# Side-chain edits to a nanobody against a Streptomyces ABM domain-containing protein

A helical surface that mixes aliphatic side chains with arginines and carboxylates poses a twofold chemical problem: a binder must cover the nonpolar groups while supplying partners for any charges it shields from water. The site considered here, on an ABM domain-containing protein from Streptomyces, was such a surface, and the binder was a 121-residue nanobody. All structures and binding effects described here were predicted computationally, and none was measured.

Target sequence: MFVILFKSRLSDQAGEEYYATEDRMRERVREIAGSDLVDVKQYTAEDGERLAVVMWRDAETLEKWRSDPDHLVAQRLGRERWYSAYELTVAEVVRTSAHGTAPVAAEEQRTTTA

Starting nanobody: QVQLVESGGGLVQAGGSLRLSCAASGFTLNPYLATWYRQAPGKEREWVAAIVISDGSTHYADSVKGRFTISRDNAKNTVYLQMNSLKPEDTAVYYCNVDATKGRYYPEEYWGQGTQVTVSA

A model of the two together, with the target as the first chain:
Amino acid sequence: MFVILFKSRLSDQAGEEYYATEDRMRERVREIAGSDLVDVKQYTAEDGERLAVVMWRDAETLEKWRSDPDHLVAQRLGRERWYSAYELTVAEVVRTSAHGTAPVAAEEQRTTTA
Amino acid sequence: QVQLVESGGGLVQAGGSLRLSCAASGFTLNPYLATWYRQAPGKEREWVAAIVISDGSTHYADSVKGRFTISRDNAKNTVYLQMNSLKPEDTAVYYCNVDATKGRYYPEEYWGQGTQVTVSA
Repeated sequence: MFVILFKSRLSDQAGEEYYATEDRMRERVREIAGSDLVDVKQYTAEDGERLAVVMWRDAETLEKWRSDPDHLVAQRLGRERWYSAYELTVAEVVRTSAHGTAPVAAEEQRTTTA
Repeated sequence: QVQLVESGGGLVQAGGSLRLSCAASGFTLNPYLATWYRQAPGKEREWVAAIVISDGSTHYADSVKGRFTISRDNAKNTVYLQMNSLKPEDTAVYYCNVDATKGRYYPEEYWGQGTQVTVSA
């Protein structure tokens, strides 16, 4: 089990092309990962910093995603045009502890569409 | 060993055209993006244009859009930059950059030595 933490801040150039690319990458990541994509959450801090948290089951498909040419292109374009700052952390999960189950947990925060 | 060699630079009058070439040679790589950069004396290196290897889609800096066209020839492992309607402000050393993967590890980028383009008034 892996966790991916992607922190970012958008530049003034992050317009329509950026959002279309982001949508394509959401589709692409599901094509590569299948059921190995356990959870995807996005957060925006009060100061505007964005955080994506991705839970990923298997190292093989995670490596396919990391080395996917479409994903690598999107990362390079983000660095050159769309992000003023970003940080990517990939970590192996040592332990998870959780509490609480909501009655609608199976439907809450659908990871595909809003 | 991977080597990128640019060619096609030179002196041209404003309004003229040049075609730059970037030929790749060396050991097997899996390239995914080819990019042209340029650097004028005393200025920072500027991203100019890129082509995605898998689908051929292209991206341009606003300063060259409509005037420059990036393309590639898969059979020759060569990337081109067609530069039309050249202006004195296009004067720079032009660098080819290729992003490629080696197996499962972090991608690597490769740079050519550059080719001089000089545009006279």

Residues are numbered sequentially along each chain, without an antibody numbering scheme. Each edit was made on the best design so far, called the current lead, and compared with it.

## L33Q

Leu33, in the binder's CDR1, rested against target Val73 and Arg76. Carrying L33Q, the binder formed a predicted interaction far weaker than that of the starting design, which remained the lead. No reliable pose emerged. Glutamine probably placed a polar amide where the valine and the arginine's aliphatic stem favored a hydrocarbon.

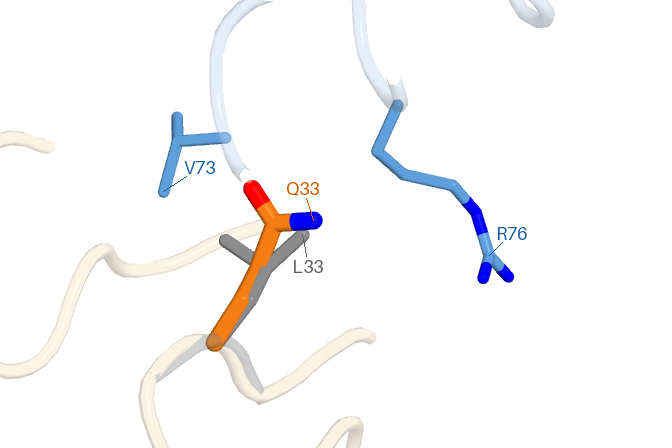
L33Q overlaid on the earlier pose, with the old side chain in gray, the new one in orange and target Val73 and Arg76 in blue. Dashes in these pictures mark polar contacts in a single prediction; the discussion ignores those that don't recur across predictions.

## R104G

Binder Arg104, in CDR3, lay against target Glu63 and made a backbone hydrogen bond to target Arg66. The predicted interface with R104G was better than that of the current lead, and the edit was carried forward. Gly104 had no persistent target contact, but binder Tyr32 gained packing against target Val73. Glycine may have let the loop settle more comfortably, although the contacts alone did not establish this.

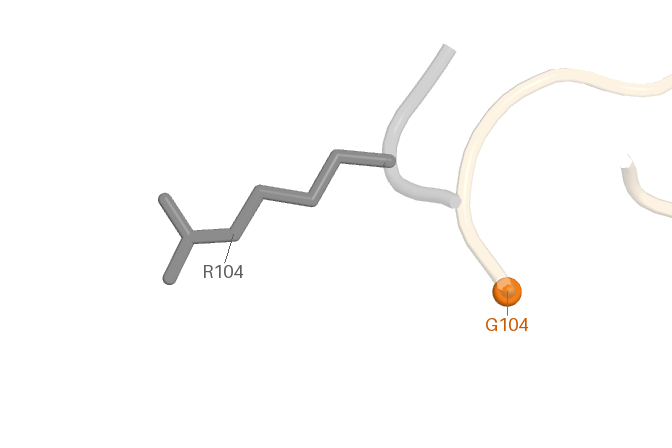
R104G with the old binder overlaid on the new pose, and no target residue near enough to be drawn.

## Y105D

In the new lead, CDR3 residue Tyr105 only grazed target Glu63, Arg66 and Ser67. Following Y105D, the modelled complex was less stable, and tyrosine was retained. Asp105 held no lasting contact with the target. Its short side chain presumably gave up the ring's light contacts, and its negative charge may have been unwelcome near Glu63.

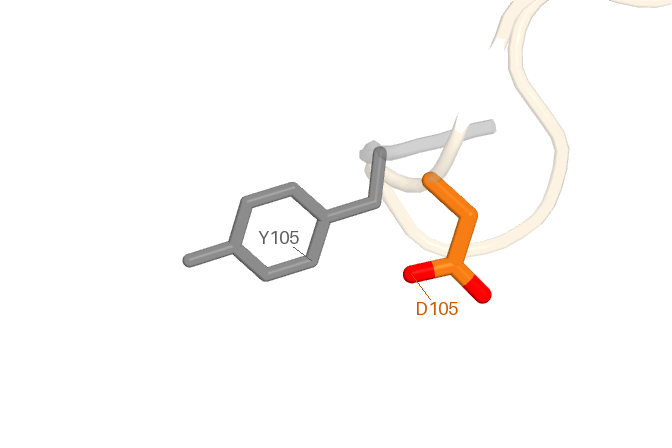
Y105D with the old binder overlaid on the new pose, and no target residue within drawing range.

## Y106N

The adjacent binder residue, Tyr106, brushed target Arg66. With Y106N, the binder was predicted to bind about as tightly, and the lead did not change. Asn106 made no sustained target contact, which suggested that the ring had contributed little.

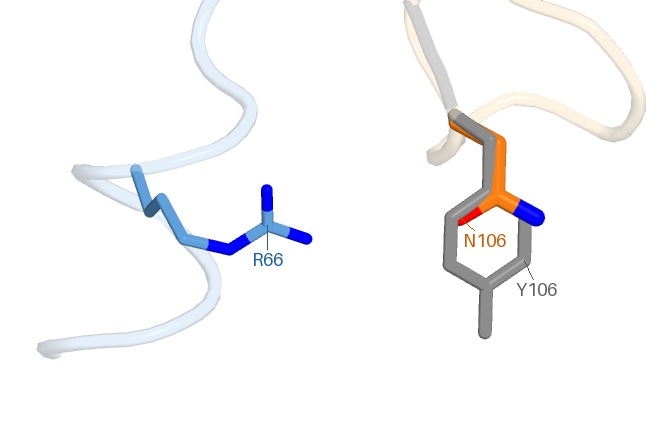
Y106N shown with target Arg66.

## Y32V

Tyr32 in CDR1 spanned target Pro69, Leu72 and Val73. Y32V was a predicted loss for binding and was set aside. Val32 reached only Leu72. Elsewhere, binder Tyr37 exchanged its hydrogen bond to target Arg76 for one to Arg79, binder Glu109 gained a salt bridge to that same Arg79, and binder Pro107 met target Ser67. These additions apparently did not make up for the reduced nonpolar coverage and the lost bond.

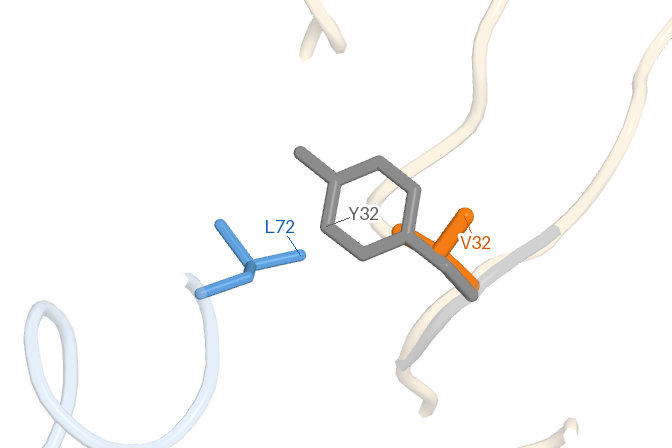
Y32V beside target Leu72, with the old binder overlaid on the new pose.

## Y105F

This edit removed the hydroxyl from binder Tyr105, which lightly touched target Glu63, Arg66 and Ser67. With Y105F in place, the binder was predicted to underperform the current lead, which was kept. Phe105 still skimmed Arg66 and Ser67 but no longer Glu63, and binder Tyr32 lost its packing against target Val73. Together with Y105D, this suggested a preference for a long side chain able to donate a hydrogen bond near Glu63.

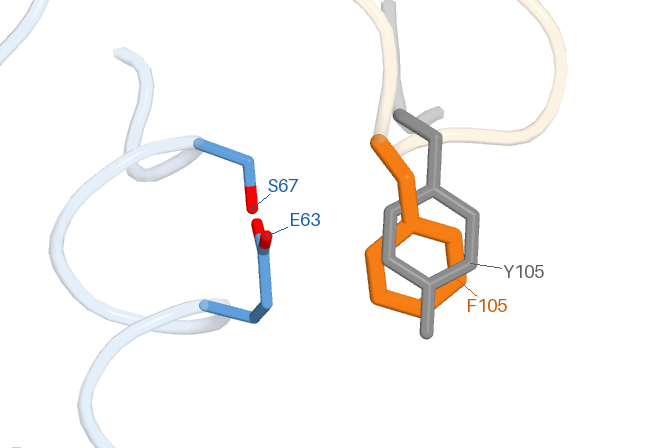
Y105F shown with target Glu63 and Ser67.

## P107F

Pro107 in CDR3 sat against target Leu72. Carrying P107F, the binder had a far weaker computed interaction than the current lead, and the edit was discarded. The complex could not be modelled with confidence. The phenyl ring may have been too large for the space, and replacing proline also removed a constraint on the loop's backbone.

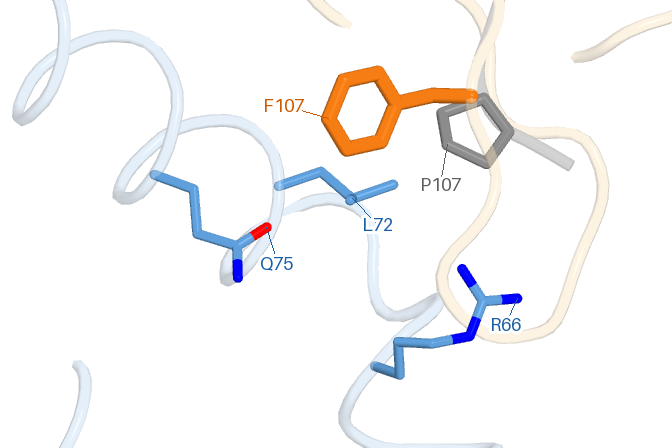
P107F overlaid on the earlier pose, with target Arg66, Leu72 and Gln75.

## E109R

This edit reversed the charge of Glu109, a CDR3 residue that formed a salt bridge with target Arg76. The interface with E109R was predicted to be worse than that of the current lead, so glutamate stayed. The binder adopted a different pose, in which Arg109 paired with target Asp70 and lay against the like-charged target Arg24. Loss of the attraction to Arg76 probably disfavored the original arrangement.

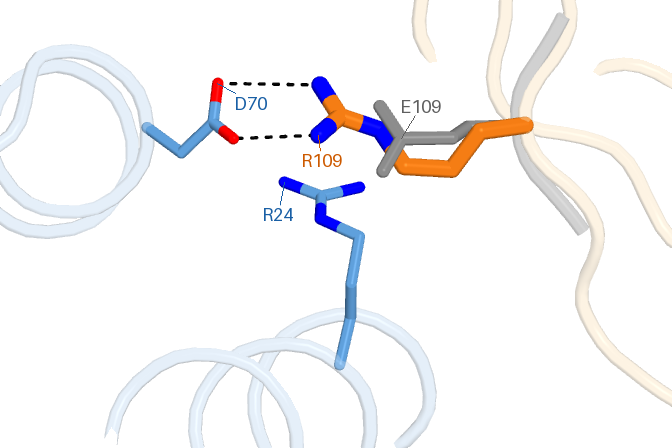
E109R with target Arg24 and Asp70, the old binder overlaid on the new pose.

## P107W

Tryptophan replaced binder Pro107, a packing partner of target Leu72. Following P107W, the predicted complex was far less stable, and the lead was unchanged. No dependable binding geometry was found. As with phenylalanine, a bulky, rigid ring seemed a poor substitute for compact proline.

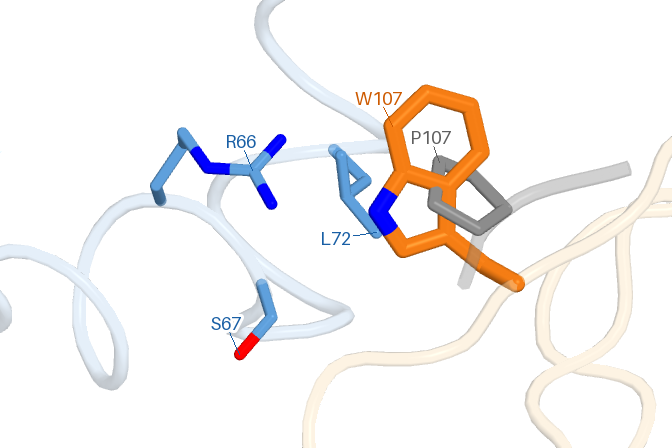
P107W shown with target Arg66, Ser67 and Leu72.

## E109D

This edit shortened binder Glu109, a salt-bridge partner of target Arg76, by one methylene group. With E109D, the binder was expected to bind far less tightly, and the edit was dropped. Its placement on the target was uncertain. The salt bridge may have required glutamate's full reach, although the contacts did not explain why shortening cost more than charge reversal.

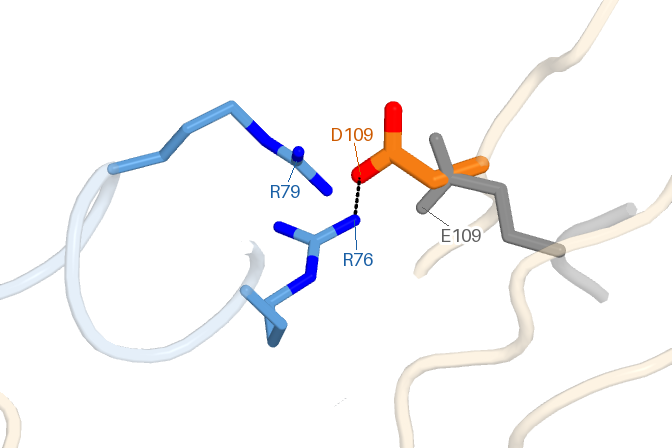
E109D shown with target Arg76 and Arg79.

## P107R

Binder Pro107, lying against target Leu72, was next exchanged for arginine. P107R was a loss for predicted binding and was not adopted. Arg107 kept the Leu72 contact and hydrogen-bonded to the backbone of target Arg66, but came close to that residue's positive charge. Binder Trp47 gained contact with target Leu77, while binder Tyr32 lost target Val73. A flexible chain perhaps fitted more easily than the aromatic rings had, with repulsion and the loss of proline's rigidity still outweighing the new bond.

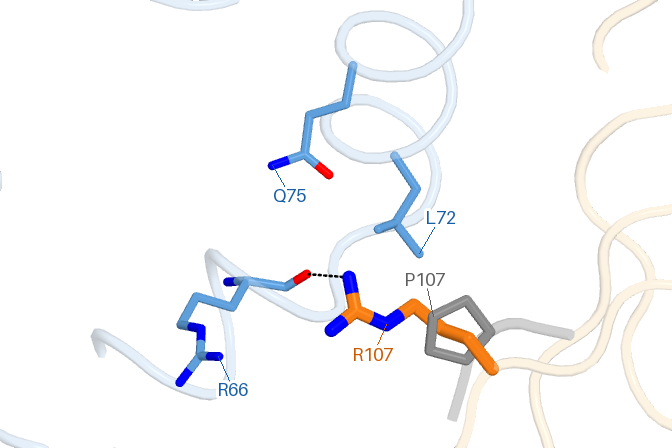
P107R shown with target Arg66, Leu72 and Gln75.

## V52L

Val52 in CDR2 made nonpolar contact with target Val73. With V52L in place, the binder was predicted to fall far short of the current lead, and valine was retained. No trustworthy pose was obtained. Because both side chains are hydrophobic, the likely cause was shape, with the longer leucine crowding a close fit.

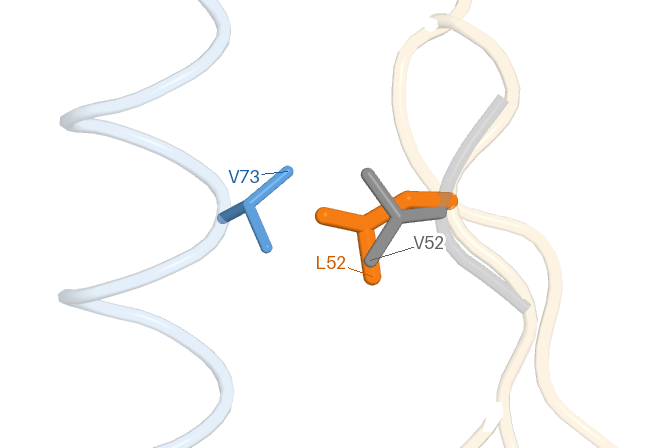
V52L overlaid on the earlier pose, beside target Val73.

## N97Y

Asn97, at the base of CDR3, was hydrogen-bonded to target Arg76. Carrying N97Y, the binder made a far weaker modelled interaction than the current lead, and the edit was rejected. Its contacts could not be assigned reliably. Tyrosine probably both removed the hydrogen bond and intruded on the polar groups gathered around the arginine.

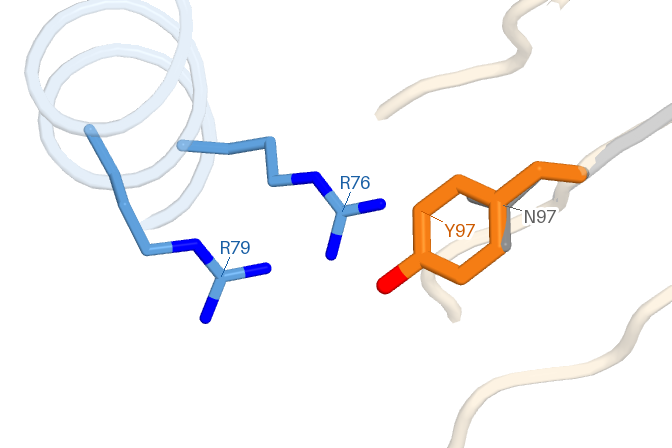
N97Y overlaid on the earlier pose, with target Arg76 and Arg79.

## P107D

This design put a carboxylate where binder Pro107 met target Leu72. The computed interface with P107D was far worse than that of the current lead, so proline stayed. No well-defined pose resulted. Since aspartate is small, bulk alone could not account for the losses at this position; nonpolar contact and backbone restraint probably mattered too.

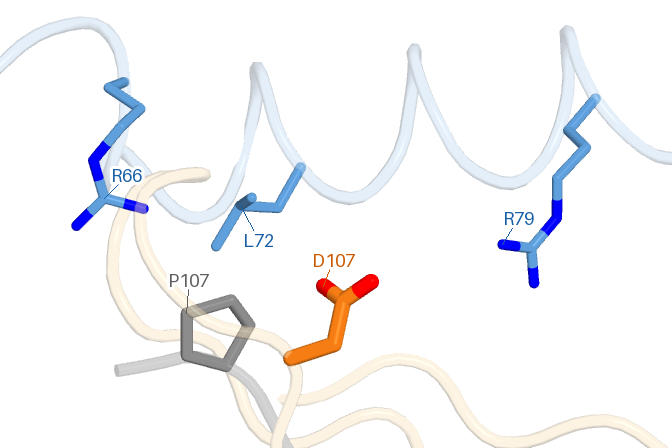
P107D overlaid on the earlier pose, with target Arg66, Leu72 and Arg79.

## T101W

Thr101 in CDR3 made only glancing contact with target Leu72. Following T101W, the complex was predicted to be far less stable, and the lead stood. The binder could not be placed with any certainty. Light contact need not imply spare room, and the indole may have collided with the target or distorted the loop.

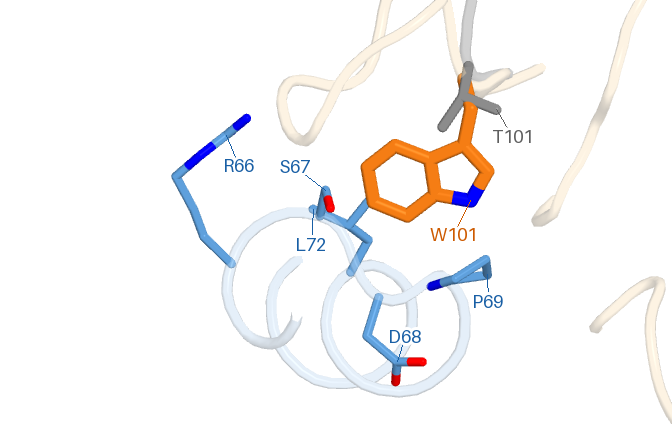
T101W overlaid on the earlier pose, with target Arg66, Ser67, Asp68, Pro69 and Leu72.

## Y105R

Arginine replaced binder Tyr105, which was in marginal contact with target Glu63, Arg66 and Ser67. With Y105R, the binder was predicted to bind more tightly, and this design became the lead. Arg105 formed a salt bridge with Glu63 and a backbone hydrogen bond to Arg66. A long, cationic hydrogen-bond donor plausibly suited Glu63, in keeping with the losses seen for aspartate and phenylalanine.

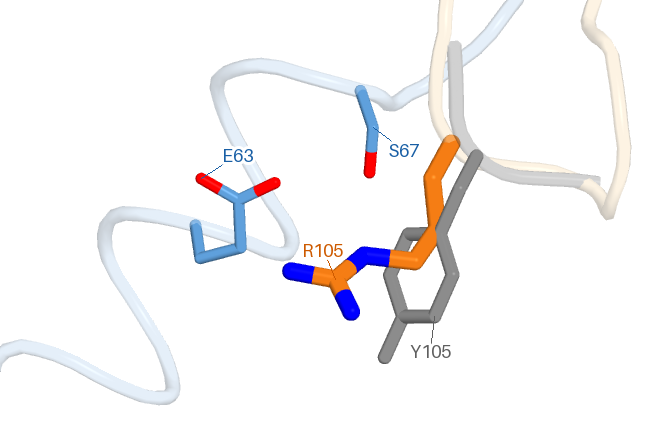
Y105R shown with target Glu63 and Ser67.

## R104G/Y105R

The best design overall carried R104G/Y105R. Its predicted binding was far better than that of the starting nanobody, although its interface was modelled with only moderate confidence.

Final nanobody: QVQLVESGGGLVQAGGSLRLSCAASGFTLNPYLATWYRQAPGKEREWVAAIVISDGSTHYADSVKGRFTISRDNAKNTVYLQMNSLKPEDTAVYYCNVDATKGGRYPEEYWGQGTQVTVSA

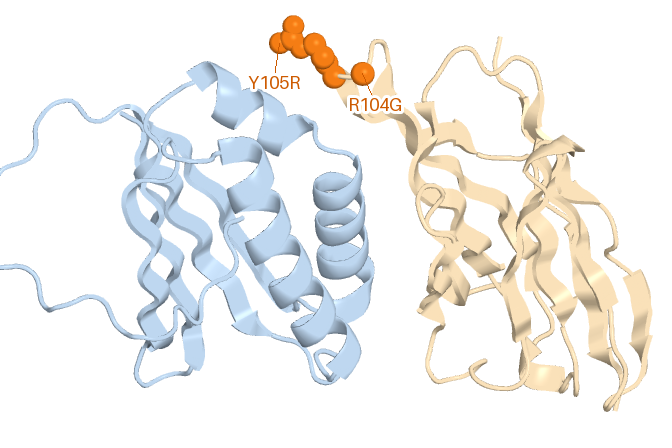
The whole final complex, with the target in pale blue, the binder in pale orange and the R104G/Y105R positions as orange spheres.

## What the predictions favored

The modelled interface centered on target Arg76, which formed salt bridges with binder Asp99 and Glu109 and hydrogen bonds with binder Tyr37 and Asn97. Here the predictions favored glutamate's charge and length at position 109 and a small polar side chain at 97. Binder Tyr37 and Trp47 also met target Glu80, Trp47 lay against target Arg81, and binder His59 engaged target Glu17 and Leu77. These binder residues, like Asp99, were never varied.

Over target Leu72 and Val73, the predictions favored closely fitted packing from the binder: a broad aromatic ring at 32, leucine at 33, valine at 52 and proline at 107. The gains came at the edge of the site, from glycine at binder position 104 and from arginine at 105, within reach of target Glu63. Binder position 106 tolerated the loss of its ring.

The predictions argued against polar replacements at binder positions 33 and 107, added bulk at 52, 97, 101 and 107, an acidic or purely nonpolar side chain at 105, and any shortening or reversal of the acid at 109.